# Changing an antibody Fv against a Campylobacter concisus protein

Target, a colicin immunity domain-containing protein: MSYNNFLELMNDFVNNKISADIYQTYFFKLLHDDNEFFDKYYDIMQDLFYDVEEYCSNKQLRNDGEIDEYELKNSTINTLKLIRIQE

Starting Fv: VH: EVQLVQSGAEVKKPGESLKISCKGSGYFFTKYWIGWVRQMPGKGLEWMGDIKIHNSEITYSEKFKVQVTISADKSISTAYLQWSSLKASDTAMYYCARIRKRRKGGSTLYMDYWGQGTLVTVSS VL: DIVMTQTPLSLSVTPGQPASISCRSSQSLVNSGGNNLLHWYLQKPGQSPQLLIYKASIRFSGVPDRFSGSGSGTDFTLKISRVEAEDVGVYYCSQSLEYPLTFGQGTKVEIK

This is the structural model for those sequences.
């Protein structure tokens, strides 16, 4: 499985086709490639990037500032809405 | 593991130029800012300025605005602090720090990881 | 400029006892989103500063739960429930509501 498009990745997560752990993994993989999409929507995507970074699946290891899968999904949904408005 | 590794200690004379470095690793360098903080011997912390790595936009403290130049090279994940002409009063410890800036929540900003510091000694 | 005032400037604590440090700002540190842009740093002897608490009350990753931050607006407190030898150093509060970013004078914590 691979992703070469942030929109595809975000939509699959929002539509429950992939887990939050898989979402986080491929989100970071896309960031390693210079990504024109991220740069086009930099301010919006930077907030999402920080939420993806703060995601921790293990409730017992989760620090005060970290978030769960439900918070990450809500952030991703809001990001998609903001991108649609800016287009 | 997030790390900021600074260049080594410098001993300089007044009037000499100097460029010190701060190399980030273990994180996506262009997704954060880098700030510079001065600590004079036996004194507290002073913010000197910061740089948004992705677009090279810089904010300087008015105190330091004409005394130093802040820059970065994204290709090697490195930020710089530079003097064109050092003074004895520039003798201090200089820290770089990674800045996390969020627009969400009304715009928030804080320094989360710090470099080990670069001691600059300027004496005649 | 926002002035950050710390009290006390020096604190000597018996190991295992609590410690409390106050930070007062010259104006409110609450931003438009309701966040208090007040942060706490520790500089241990011979080391660089490290983040302890951000946005007044959130512990940074890896910070022990004996550290807690509280307060809002202009009055903030850092508490250490049981001081350990590794907690020795200078504690700084800092504001990031507006430029220039400013720090308190520091509070030196020692073990007696």

The largely helical site combines a hydrophobic patch (F28, L31, F38, Y42, F49, Y50), an acidic stretch (D43, D47, D51, E53, E54) and a loop bearing N63 and D64. Target residues have no prefix; H: and L: mark the binder's heavy and light chains, each numbered sequentially.

All structures and effects on binding here come from computation, not experiment. Each mutant is built from and compared with the reference, the best design so far.

## H:K31E and H:R102Q

H:K31 lies against F38 and F49; H:R102 forms salt bridges with D51 and E54. How do these changes affect affinity?

Prediction: Affinity decreases. H:E31 adds a hydrogen bond to Y42, but H:Q102 loses both bridges, and H:R100 loses its bridge to E53. Removing positive charge probably suits this acidic site poorly.

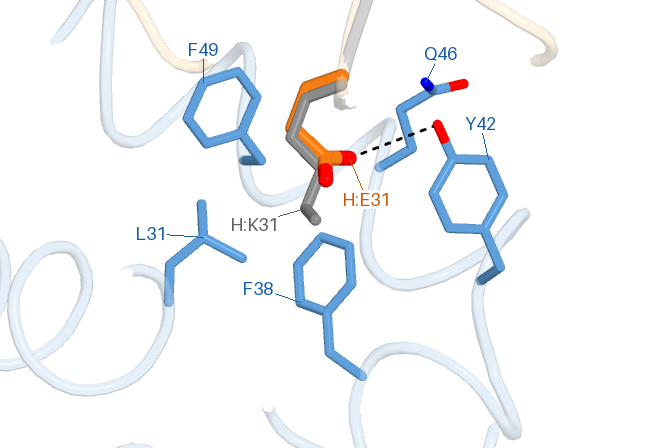
H:K31E near F38, Y42 and F49, with the old side chain gray, the new orange and target residues blue. In every panel, a dashed line is a polar contact in that particular model; a bond that most other predictions lack is treated as absent in the text.

## L:R59Y and L:S61R

L:R59 pairs with D64, and L:S61 hydrogen-bonds to N63. Is this mutant a gain, a loss or neutral for binding?

Prediction: Neutral. L:Y59 rests against D64, while L:R61 pairs with E66, so one salt bridge may replace another.

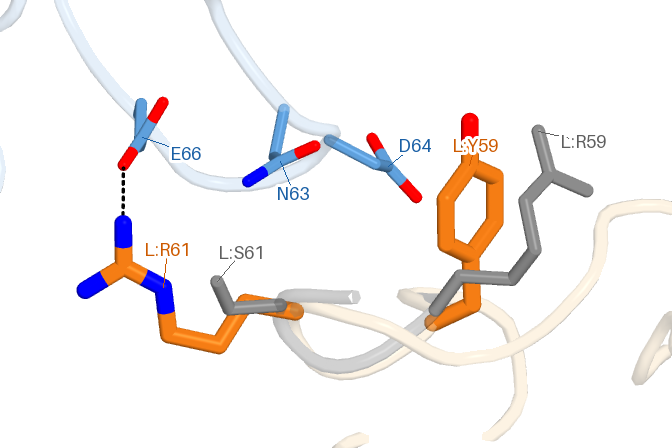
L:R59Y and L:S61R beside N63, D64 and E66.

## H:R100K

In CDR-H3, H:R100 touches Y50 and bridges to E53 and E54. What does lysine do to binding?

Prediction: It enhances binding, and this mutant becomes the reference. H:K100 keeps the positive charge, the Y50 contact and the E54 bridge. With nothing added, the contacts do not explain the gain.

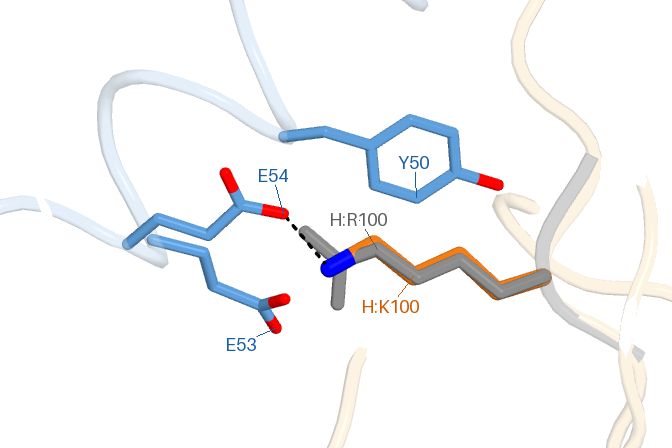
H:R100K with Y50, E53 and E54.

## H:K31T and H:Y32L

In CDR-H1, H:K31 meets F38 and F49; H:Y32 contacts F49 and Y50 and hydrogen-bonds to E53. Where does this mutant stand?

Prediction: Far behind the reference. H:T31 keeps lysine's contacts, whereas H:L32 retains only Y50. Losing tyrosine's ring and hydroxyl is a plausible cause, though neither change is tested alone.

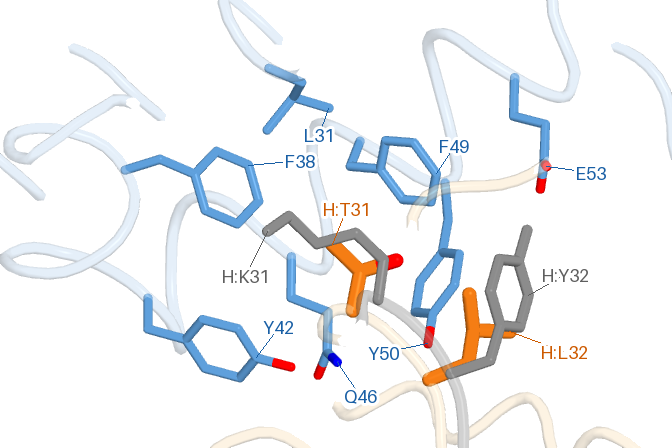
H:K31T and H:Y32L among F38, F49, Y50 and E53.

## H:K100W and H:R102I

Both original residues touch Y50 and pair with E54; H:R102 also bridges to D47 and D51. What happens to affinity?

Prediction: Affinity decreases sharply. Neither new residue can be placed reliably, so their contacts are unknown. Hydrophobic side chains presumably leave the acidic stretch short of charged partners.

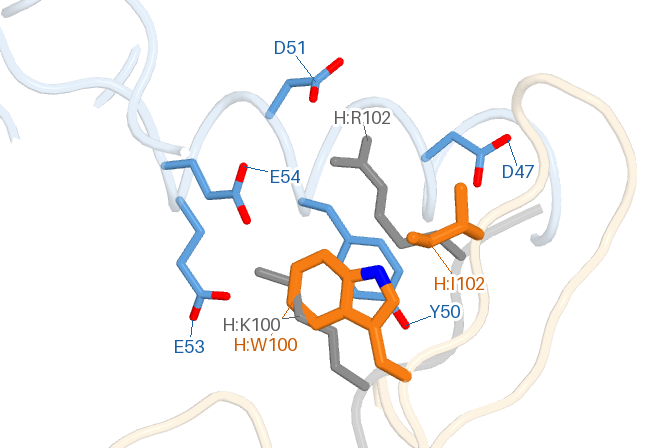
H:K100W and H:R102I with D47, Y50, D51 and E54.

## H:F28Y and H:K104H

H:F28 nestles against target residues F28, L31, H32 and F49; H:K104 touches D47 and pairs with D51. Gain, loss or neutral?

Prediction: Neutral. H:Y28 keeps the same neighbours. H:H104 loses the D51 bridge but holds its backbone hydrogen bond to D47, suggesting that the bridge is dispensable.

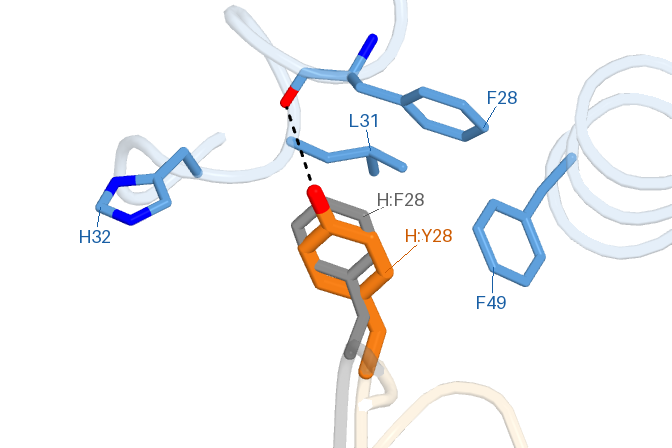
H:F28Y against target residues F28, L31, H32 and F49.

## H:K100R and H:R103L

H:K100 pairs with E54, and H:R103 with D43. What do these changes do to binding?

Prediction: They impair binding. H:R100 still pairs with E54, while H:L103 touches D43 without a salt bridge. Both that lost bridge and the reversal of H:R100K may contribute.

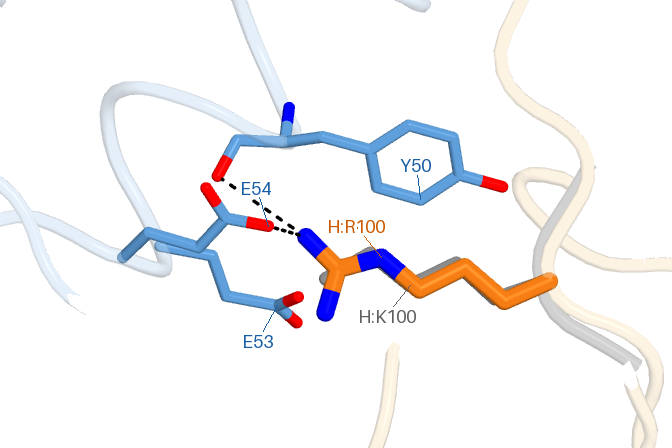
H:K100R beside Y50, E53 and E54.

## H:K31I and H:K101H

H:K31 sits against F38 and F49, while H:K101 only grazes Q46 and Y50. How does this mutant compare?

Prediction: Ahead of the reference, so both changes carry forward. H:I31 adds packing against Y50 and a backbone hydrogen bond to Y42; H:H101 remains marginal. Isoleucine plausibly suits the aromatic surroundings, but the gain belongs to the pair.

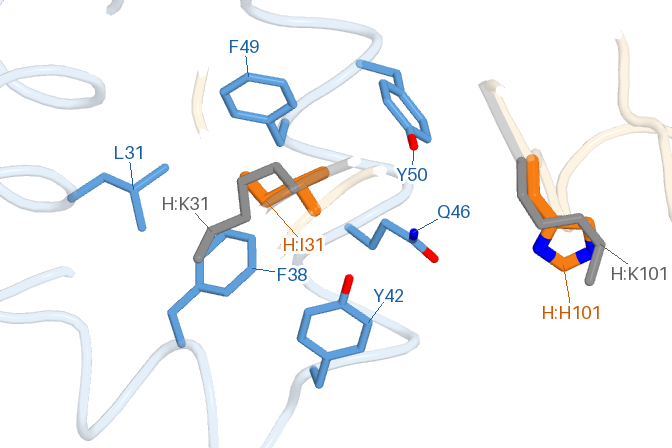
H:K31I and H:K101H among F38, Y42, Q46, F49 and Y50.

## H:T30I and L:S61Y

The H:T30 backbone hydrogen-bonds to Y42, and L:S61 now just brushes N63. How does affinity respond?

Prediction: No discernible effect. H:I30 preserves the backbone bond, which probably needs no particular side chain. L:Y61 lies against N63 and E66 without evident benefit.

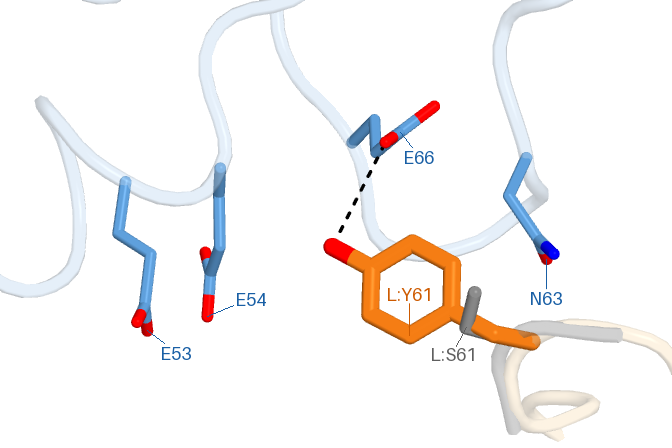
L:S61Y near E53, E54, N63 and E66.

## H:N55D and H:K104Q

H:N55, in CDR-H2, has no lasting target contact; H:K104 bonds to D47 through its backbone and pairs with D51. Is this a gain, a loss or neutral?

Prediction: Gain, and both changes join the reference. H:D55 makes no stable contact, and H:Q104 trades the D51 bridge for packing against D47. Elsewhere, H:K52 gains contact with Y42 and a bridge to D43, H:H101 replaces H:I31 in bonding to Q46, and H:R102 releases D47. This rearrangement may explain the gain, though neither change is isolated.

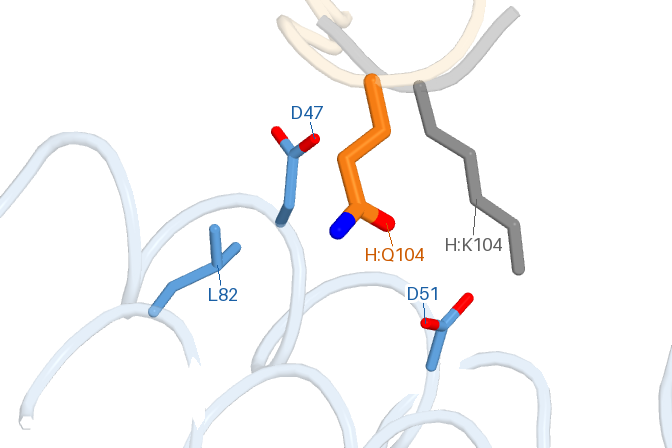
H:K104Q with D47, D51 and L82.

## H:K100N and H:Q104Y

H:K100 now bridges to both E53 and E54, and H:Q104 rests on D47. What does this pair do to binding?

Prediction: It impairs binding. H:N100 touches Y50 but loses both bridges. H:Y104 reaches D43, I44 and L82, apparently too little to offset the missing charge.

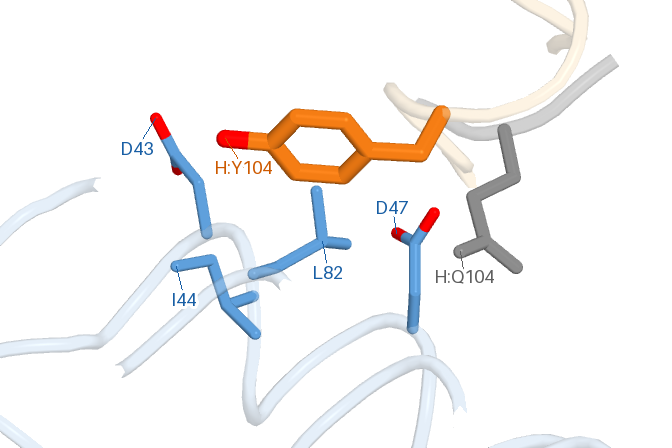
H:Q104Y among D43, I44, D47 and L82.

## L:S57T and L:R59S

In CDR-L2, L:S57 skims D64, while L:R59 forms a salt bridge with it. Where does this mutant stand?

Prediction: Level with the reference. L:T57 stays peripheral, and L:S59 offers D64 only a backbone hydrogen bond. This salt bridge seems to matter little.

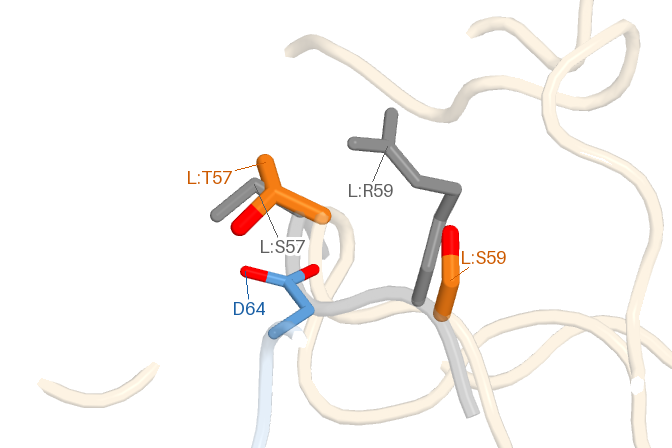
L:S57T and L:R59S beside D64.

## L:S61L

In this reference, L:S61 hydrogen-bonds to N63. How does leucine affect affinity?

Prediction: No discernible effect. L:L61 leans on N63 without the hydrogen bond, suggesting that serine's hydroxyl is unnecessary.

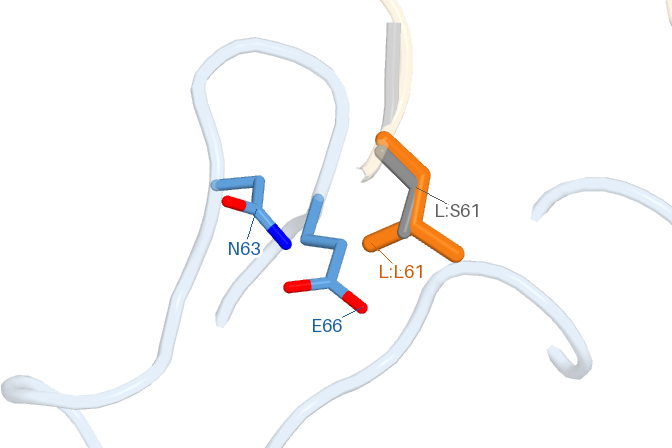
L:S61L near N63 and E66.

## H:I31E and H:K52F

H:I31 contacts L31, F38, F49 and Y50; H:K52 touches Y42 and pairs with D43. Gain, loss or neutral?

Prediction: A large loss. H:E31 hydrogen-bonds to Y42 and Q46 but packs only against F49, and H:F52 keeps Y42 without the D43 bridge. Backbone bonds from H:T30 and H:H101 also disappear. Poorer hydrophobic packing and lost charge pairing probably both contribute.

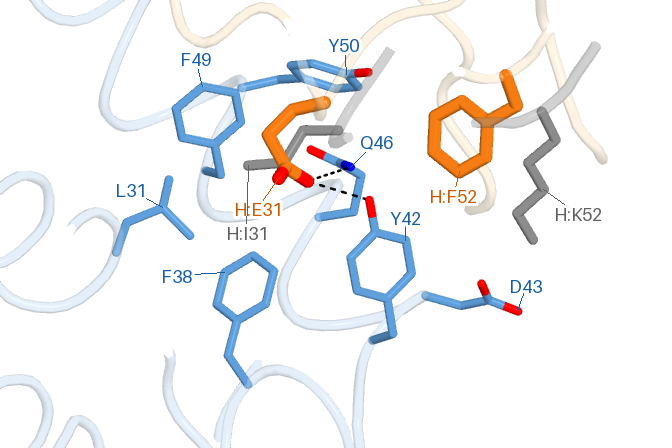
H:I31E and H:K52F among L31, F38, Y42, D43 and F49.

## L:S61A

L:S61 has its hydrogen bond to N63. What does trimming it to alanine do to binding?

Prediction: It leaves binding about the same. L:A61 scarcely reaches N63, so this contact appears optional.

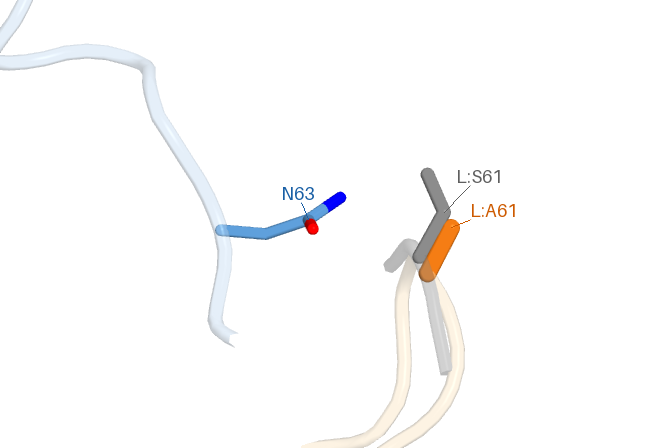
L:S61A beside N63.

## H:H101K and H:T108D

The H:H101 backbone hydrogen-bonds to Q46, while H:T108 has no consistent target contact. How does this mutant compare?

Prediction: Level with the reference. H:K101 keeps the bond, H:D108 remains unengaged, and H:Q104 picks up L82. Tolerance of lysine here hints, without proof, that H:K31I drives the earlier paired gain.

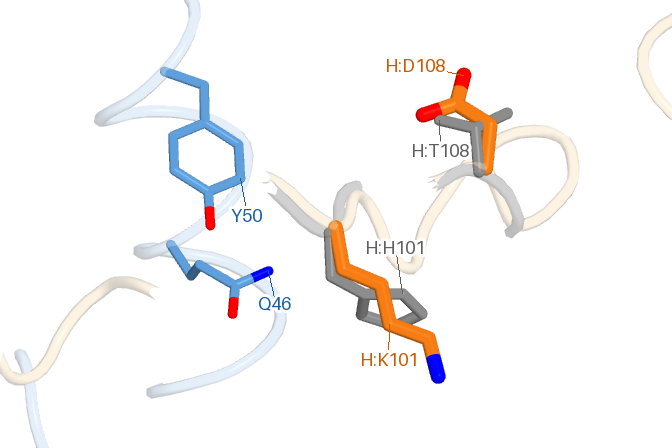
H:H101K and H:T108D with Q46 and Y50.

## The final design

The best design carries H:K31I, H:N55D, H:R100K, H:K101H and H:K104Q. Its interface is confidently modelled, and it is predicted to bind far better than the start.

Final Fv: VH: EVQLVQSGAEVKKPGESLKISCKGSGYFFTIYWIGWVRQMPGKGLEWMGDIKIHDSEITYSEKFKVQVTISADKSISTAYLQWSSLKASDTAMYYCARIKHRRQGGSTLYMDYWGQGTLVTVSS VL: DIVMTQTPLSLSVTPGQPASISCRSSQSLVNSGGNNLLHWYLQKPGQSPQLLIYKASIRFSGVPDRFSGSGSGTDFTLKISRVEAEDVGVYYCSQSLEYPLTFGQGTKVEIK

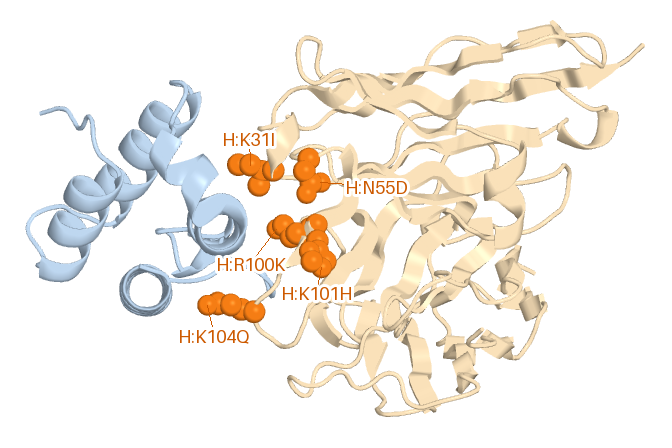
The final complex, with the target pale blue, the binder pale orange and changed side chains as orange spheres.

## What this target wants

Against the hydrophobic patch, the predictions favor an aromatic ring at H:28, isoleucine at H:31 and tyrosine at H:32, which also reaches E53. Along the acidic stretch they favor positive side chains: H:K52 and H:R103 for D43, H:K100 for E53 and E54, and H:R102 for D51 and E54. Only the advantage of lysine over arginine at H:100 is isolated; the other preferences are inferred from paired changes.

Positive charge is not favored everywhere: neutral H:Q104 does well alongside acidic H:D55. H:30 and H:101 bond through their backbones and appear tolerant, as do L:57, L:59 and L:61.

The predictions argue against glutamate at H:31, leucine at H:32, and uncharged replacements at H:52, H:100, H:102 and possibly H:103.